# Editing a minibinder against a Geminicoccaceae protein

The target is the prolyl-tRNA synthetase associated domain-containing protein from Geminicoccaceae bacterium.

Target sequence: MRTRSDLMAFLADMNMDVTVTDHPPVFTVDEAQLHTAHLPGGHVKNLFLVDKTGEYWLVTCLDGQPLKVNALARFLGAPRFSFAKEEPLFELLGVRPGSVTPLALINDVACRVRPVIDEKLLRHERVNVHPLENTATVTLSSGDLLRFMRSFGHEPLIVDLDRSLDA

Starting binder: SEELLKELEELLQKFFSESEDSAKALADYLFDEEDLDPEELIDQSRNFFFQFFGGPEYGEKGEEAAKEYFKLLREIIRKHQQ

This is the structural model for those sequences.
């Protein structure tokens, strides 16, 4: 599995303009507010989900995005979702709970994970994501996030997650 | 139910300062499902918690909060499914 150091080298090789902010591990919204909320750009949450057919999904959206997980499955045309367990998270993405990030797709070499991105997140010029560890935050352009995902053969499904709430 | 949503919101606010939206998302996930076994619901809630909050691997504070969270969540689930 690729490490934070491997990831940062890859981002540099792709000439991405990134800023890295180190901080203590964050367990709560209050701790996130203390250490990361001042960073410019969109702040995201990530859901690593599995559907009833065994397919894995990684949904990335803004922290404030309301979600109804069962409605989201219907909206995406998937069977009912469950939150994936720690073992598949590490096996497929090489990260532990609390460090889920779209940058972990660097470890999904077989493209077993289906990425979904809320289009509202892409309206931010910059976004904040973990570099495979919950002790740092990488700030990069939303365009570079898309370019990163595509470089590993992932074509993210870009949707308006507000529309999923009615499904 | 509305009482269920209040209990879940209070639980999430107590340990994680989570928003009303997070409580609604958790309630929708847990109770929009058909008659799932209570232990399966607790297991799915554990996966939700660990993905969002890092769980025990991020130190003593996370471990203690997780234990109390699951204790209270288990009580809420069992009460609601009786």
């Amino acid at each position: 599995m690729r490490t934070r150091s491997d990831l940062m080298a890859f981002l540099a090789d792709m000439n991405m303009d990134v800023t890295v902010t180190d901080h203590p591990p964050v367990f709560t919204v209050d701790e996130a507010q203390l250490h990361t909320a001042h960073l410019p750009g969109g702040h995201v949450k990530n859901l690593f989900l599995v559907d009833k057919t065994g397919e894995y999904w990684l949904v990335t959206c803004l922290d404030g995005q309301p979600l109804k997980v069962n409605a989201l499955a219907r909206f995406l045309g998937a069977p009912r979702f469950s939150f994936a367990k720690e073992e598949p998270l590490f096996e497929l993405l090489g990260v532990r709970p609390g460090s889920v990030t779209p940058l972990a797709l660097i470890n999904d070499v077989a493209c077993r994970v289906r990425p979904v991105i809320d289009e509202k997140l892409l309206r931010h010029e910059r976004v904040n994501v973990h570099p495979l560890e919950n002790t740092a935050t990488v700030t990069l352009s939303s365009g570079d996030l898309l370019r990163f995902m595509r470089s590993f053969g992932h074509e993210p499904l870009i949707v308006d997650l507000d529309r999923s709430l009615d499904a | 139910s509305e009482e269920l949503l209040k209990e879940l919101e209070e639980l999430l606010q107590k340990f994680f300062s989570e928003s009303e939206d997070s409580a609604k998302a958790l309630a929708d996930y847990l109770f929009d499902e058909e008659d799932l076994d209570p232990e399966e619901l607790i297991d799915q809630s554990r996966n939700f918690f660990f993905q969002f909050f890092g769980g025990p691997e991020y130190g003593e504070k996370g471990e203690e909060a997780a234990k109390e969270y699951f204790k209270l969540l288990r009580e809420i689930i069992r009460k609601h499914q009786q």

All structures and binding changes here are computed predictions, not laboratory observations.

## Trial 1

Q: Is the binder with p.Gln51Tyr and p.Lys61Ala predicted to be weaker or stronger?

A: Weaker, so the starting design remains our template. Its Gln51, in helix 3, hydrogen-bonds to the target backbone at Phe48 and Ala84, while its Lys61, in helix 4, pairs with target Glu31. The variant cannot be placed reliably. Tyrosine may fit poorly where a slim amide sat, but neither edit is tested alone.

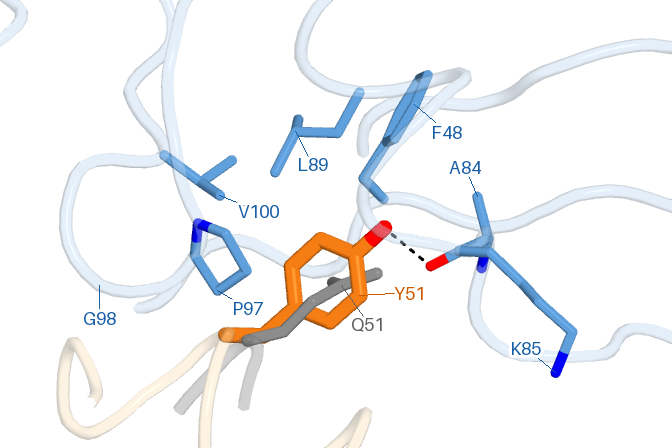
The p.Gln51Tyr edit, with the old side chain gray, the new one orange, and target residues including Phe48 and Ala84 blue. In every panel, a dashed line is a polar contact in that particular model; some don't hold up in repeat predictions, and the text doesn't count them.

## Trial 2

Q: How does the p.Gln44Asn, p.Gly54Pro and p.Glu57Gly variant stack up against the template on predicted binding?

A: Behind it. In the template, helix 3's Gln44 grazes target Ser82 and Phe83, while loop residues Gly54 and Glu57 lie by target Pro97 and Arg96, respectively. The variant's placement is uncertain, leaving the cause open.

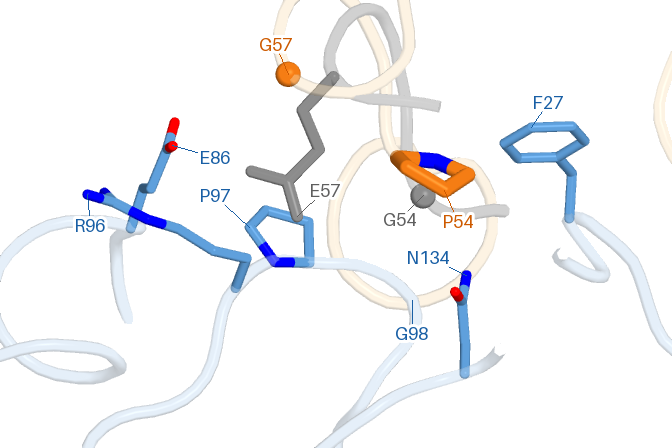
Edits p.Gly54Pro and p.Glu57Gly, with target Arg96, Pro97 and Gly98.

## Trial 3

Q: Is this binder improved by p.Phe15Leu and p.Ser17Tyr?

A: It appears not; predicted binding hardly changes, and the template stays. The binder's Leu15, in helix 1, brushes target Phe27 and Thr28, and its loop residue Tyr17 rests against target Ala32. Meanwhile, binder Glu57 leaves target Arg96, perhaps offsetting these additions.

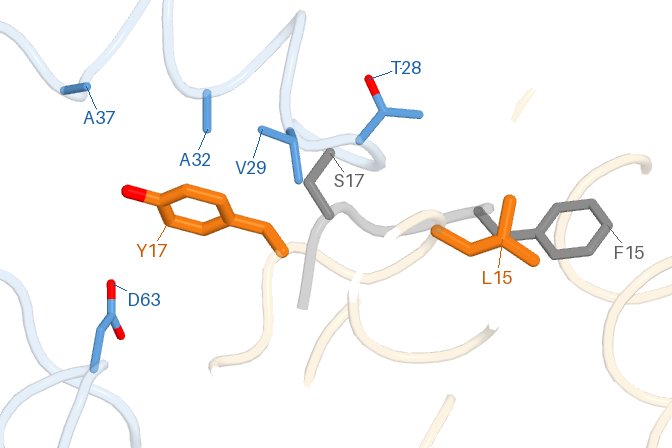
Edits p.Ser17Tyr and p.Phe15Leu, with target Thr28, Val29 and Ala32, and the old binder overlaid on the new pose.

## Trial 4

Q: Briefly, what is the expected effect of p.Asp28Leu and p.Glu57Leu on binding?

A: Essentially none, so neither is kept. Binder position 28, in helix 2, gives up target Lys68. Its loop position 57 gives up target Arg96 but also sheds a negative charge near target Glu86, which may compensate.

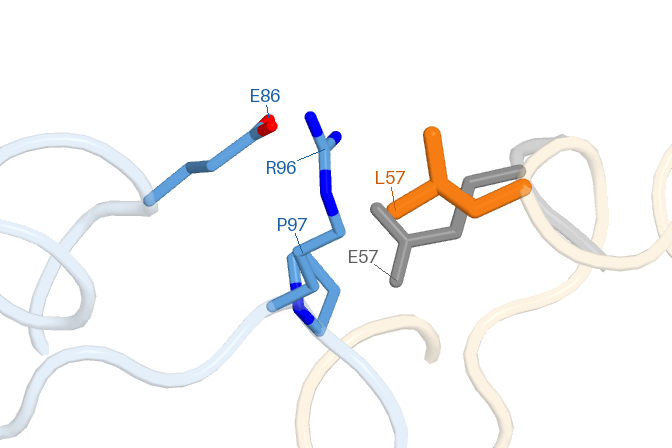
Edit p.Glu57Leu, with target Glu86, Arg96 and Pro97.

## Trial 5

Q: Do p.Asp21Ser and p.Pro56Gly favour predicted binding or disfavour it?

A: They favour it, and both enter the template. In binder helix 2, Asp21 leans on target Pro66. Serine instead hydrogen-bonds to the target's Lys45 and Asp63 backbone and nestles against its Gly64, suggesting that a small hydroxyl suits this site. Binder loop position 56 has no lasting target contact either way, though altered flexibility could contribute.

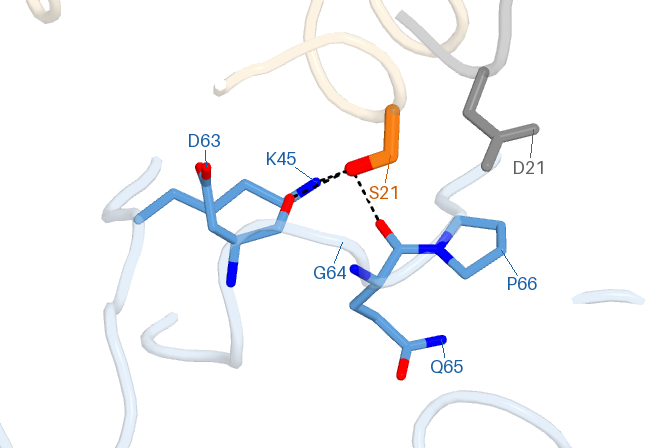
Edit p.Asp21Ser, with target Lys45, Asp63, Gly64 and Pro66.

## Trial 6

Q: What's the predicted effect of p.Ser17Lys, p.Phe53Tyr and p.Ala66Leu on binding?

A: Negative. The binder's loop residue Lys17 skims target Asp30, and its position 53, in helix 3, trades a light touch on target Phe27 for packing against Thr28. Binder position 66, in helix 4, stays off the interface. Elsewhere, binder Glu33 loses its hydrogen bond to target Asn70, a possible cost. The template stands.

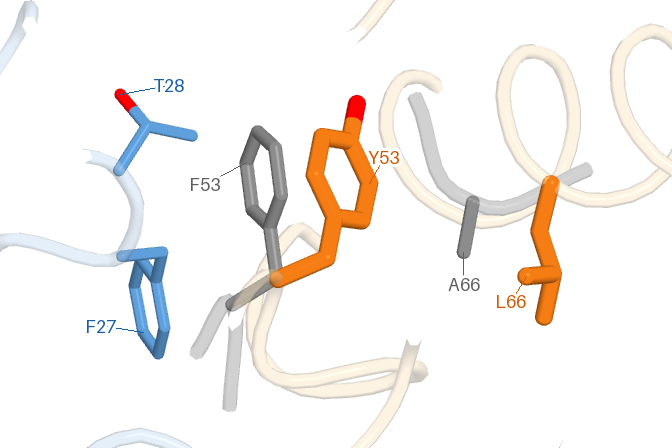
Edits p.Phe53Tyr and p.Ala66Leu, with target Phe27 and Thr28.

## Trial 7

Q: Weaker or stronger, by prediction: the binder with p.Ser19Tyr and p.Glu57Leu?

A: Weaker, so both are dropped. The template's loop residues Ser19 and Glu57 only graze target Asp63 and Arg96, respectively, and the variant finds no dependable pose. Since trial 4 tolerates binder Leu57, suspicion falls on the bulky tyrosine, though the backgrounds differ.

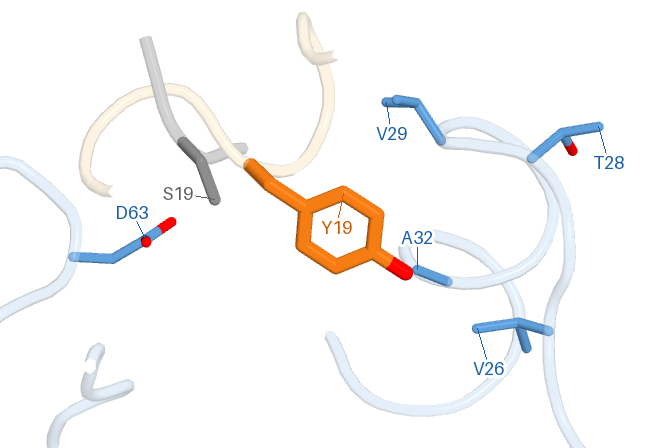
Edit p.Ser19Tyr, with target Val29 and Asp63, and the variant overlaid on the earlier pose.

## Trial 8

Q: Where does the p.Phe15Leu and p.Leu26Phe variant stand against the template on modelled binding?

A: Behind it. Binder position 15 loses a faint contact with target Val29. In binder helix 2, position 26 meets target Phe83 with either side chain, and Tyr29 gains contact with target Ser82. These contacts do not explain the decline.

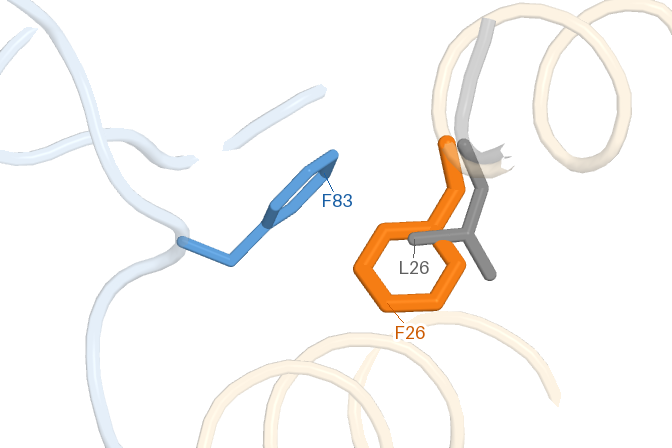
Edit p.Leu26Phe, with target Phe83.

## Trial 9

Q: Do p.Tyr29His, p.Gln44Ile and p.Tyr58Val improve this binder?

A: It appears not; predicted binding worsens greatly. Template Tyr29 lies against target Val69, Asn70 and Phe83 and hydrogen-bonds to the target's Phe81 backbone. Template Gln44 bonds to the target's Phe83 backbone, and its loop residue Tyr58 meets target Phe27. Histidine is shorter than tyrosine and isoleucine's side chain cannot hydrogen-bond, so lost backbone bonds are plausible, but the variant has no trustworthy pose to check.

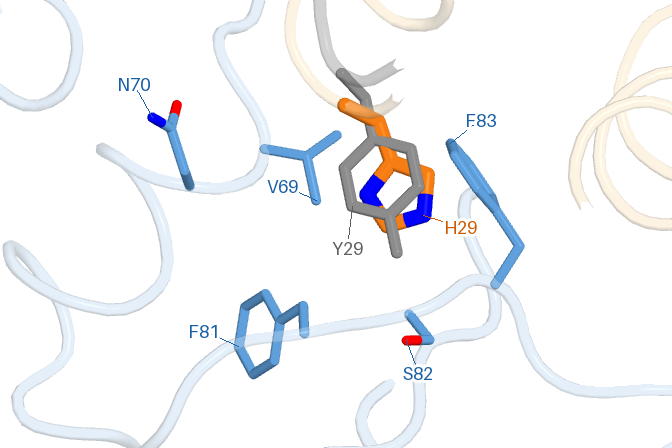
Edit p.Tyr29His, with target Val69, Asn70, Phe81 and Phe83.

## Trial 10

Q: A short answer, please: what should p.Glu18Gly, p.Tyr58His and p.Lys61Glu do to binding?

A: They are expected to enhance it, and all join the template. Binder loop position 18 stays in light contact around target Val29, while binder positions 58 and 61 surrender packing with target Phe27 and a salt bridge to target Glu31, respectively. The contacts leave this gain unexplained.

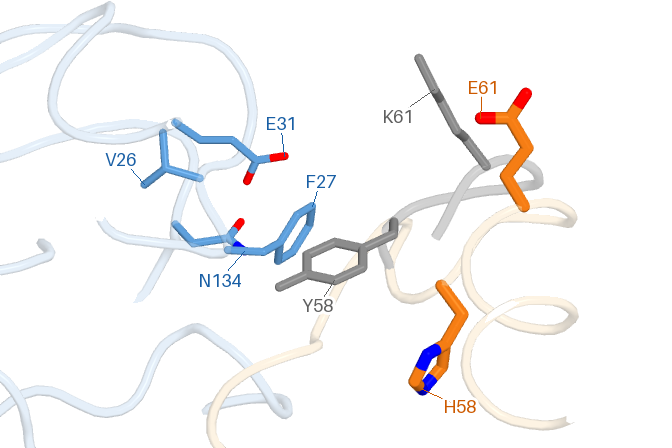
Edits p.Tyr58His and p.Lys61Glu, with target Phe27 and Glu31.

## Trial 11

Q: Is predicted binding favoured or disfavoured by p.Glu33Asn and p.Phe52Gln?

A: Favoured, and the template takes both. In binder helix 2, Asn33 keeps a hydrogen bond to target Asn70 and replaces the salt bridge to target Arg80 with hydrogen bonding and packing. In binder helix 3, Phe52 only brushes the target, whereas Gln52 hydrogen-bonds to the target's Asn46 backbone. Amides both donate and accept hydrogen bonds, which may suit these polar sites. Binder Ser21 also gains bonds to the target backbone at Gly64 and Gln65.

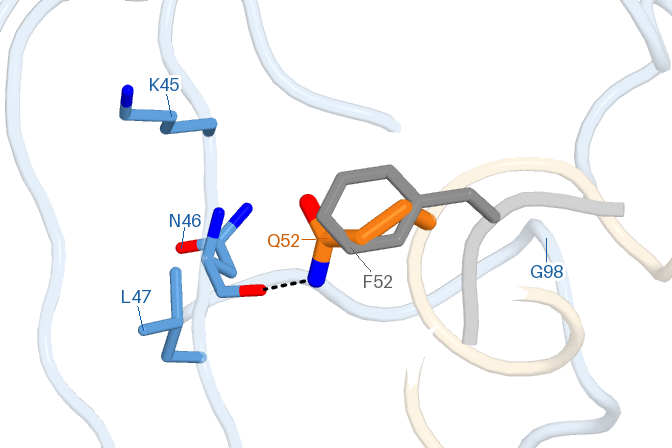
Edit p.Phe52Gln, with target Asn46 and Leu47.

## Trial 12

Q: What's the computed effect of p.Leu26Glu and p.Asp32Asn on binding?

A: Strongly negative, so neither is kept. In binder helix 2, position 26 loses its light contact with target Phe83, while position 32 still skims target Asn70. Binder Ser21 and Tyr29 lose their bonds to the backbones of target Gly64 and Phe81, respectively. Replacing leucine with a charge may unsettle this helix's seating.

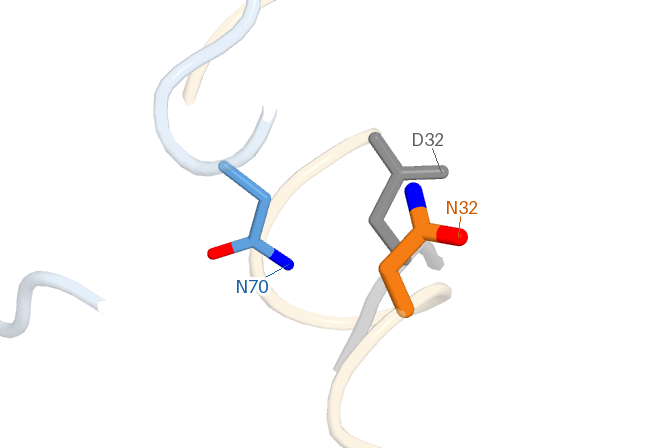
Edit p.Asp32Asn, with target Asn70.

## Trial 13

Q: With p.Gln51Glu and p.Phe53Trp, is predicted binding weaker or stronger?

A: Far weaker, and the template stands. Binder position 51 abandons the target backbone at Phe48 and Ala84, engaging target Gly98 and Val100. Binder position 53 shifts from target Val29 to Phe27 and Thr28, and binder Ser21 and Asn33 lose hydrogen bonds. Glutamate lacks glutamine's side-chain donor, a plausible cause, though tryptophan's bulk may also matter.

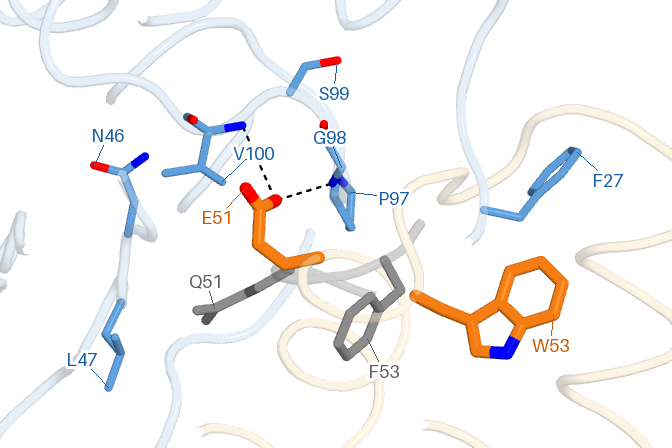
Edits p.Gln51Glu and p.Phe53Trp, with target Phe27, Gly98 and Val100.

## Trial 14

Q: How does the p.Ala25Val and p.Gly55Met variant compare with the template on predicted binding?

A: It comes out ahead and becomes the template. In binder helix 2, Ala25 grazes only target Leu67, whereas valine also reaches target Lys45, Leu47 and Val69, perhaps filling a largely hydrophobic space. Binder loop residue Met55 newly brushes target Pro97. Some contacts fade elsewhere, but binder Gly18 and Ser19 gain hydrogen bonds to the target backbone around Val29.

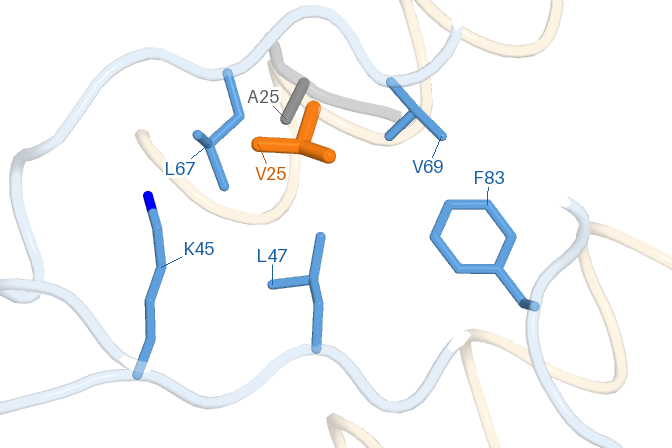
Edit p.Ala25Val, with target Lys45, Leu47, Leu67 and Val69.

## Trial 15

Q: Is the binder improved by p.Ser17Lys, p.Phe50Leu and p.Gly54Pro?

A: Apparently not; predicted binding stays about level, and none is kept. Binder Lys17 touches the target only lightly. Binder Leu50, in helix 3, preserves contact with target Glu86 and a backbone bond to target Gly98. The binder's Leu50 and Pro54 add packing against target Pro97, perhaps offset as its Gln51 loses target Leu89 and Gly98 and its Glu57 loses target Arg96.

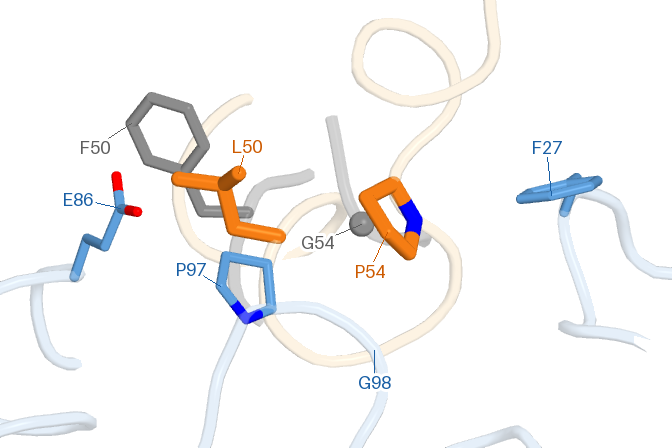
Edits p.Phe50Leu and p.Gly54Pro, with target Glu86, Pro97 and Gly98.

## What this target wants

The best design comes from trial 14 and is predicted to bind far better than the start. It carries p.Glu18Gly, p.Asp21Ser, p.Ala25Val, p.Glu33Asn, p.Phe52Gln, p.Gly55Met, p.Pro56Gly, p.Tyr58His and p.Lys61Glu.

Final binder: SEELLKELEELLQKFFSGSESSAKVLADYLFDNEDLDPEELIDQSRNFFFQQFGMGEHGEEGEEAAKEYFKLLREIIRKHQQ

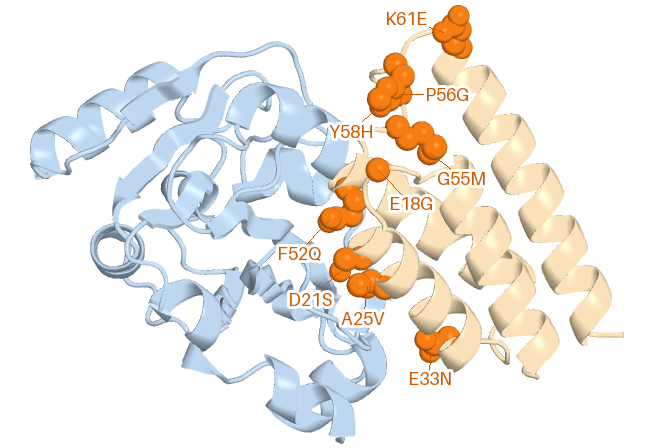
The final complex, with the target pale blue, the binder pale orange, and side chains that differ from the start as orange spheres.

The predictions favour neutral polar side chains that reach the target's backbone: serine at binder position 21, and amides at 44, 47, 51 and 52. They also favour binder Asn33 beside target Asn70 and Arg80, aromatic binder Tyr29 and Phe48 against target Phe83, a modest hydrophobe at binder position 25, and small binder loop residues at 18 and 19. Because edits come in groups, these individual preferences are inferences.

They disfavour variants that replace binder Gln51, Leu26 or Tyr29, or enlarge binder positions 19 or 53. Salt bridges look more negotiable, so avoid sacrificing hydrogen bonds to the target's backbone for extra charge or bulk.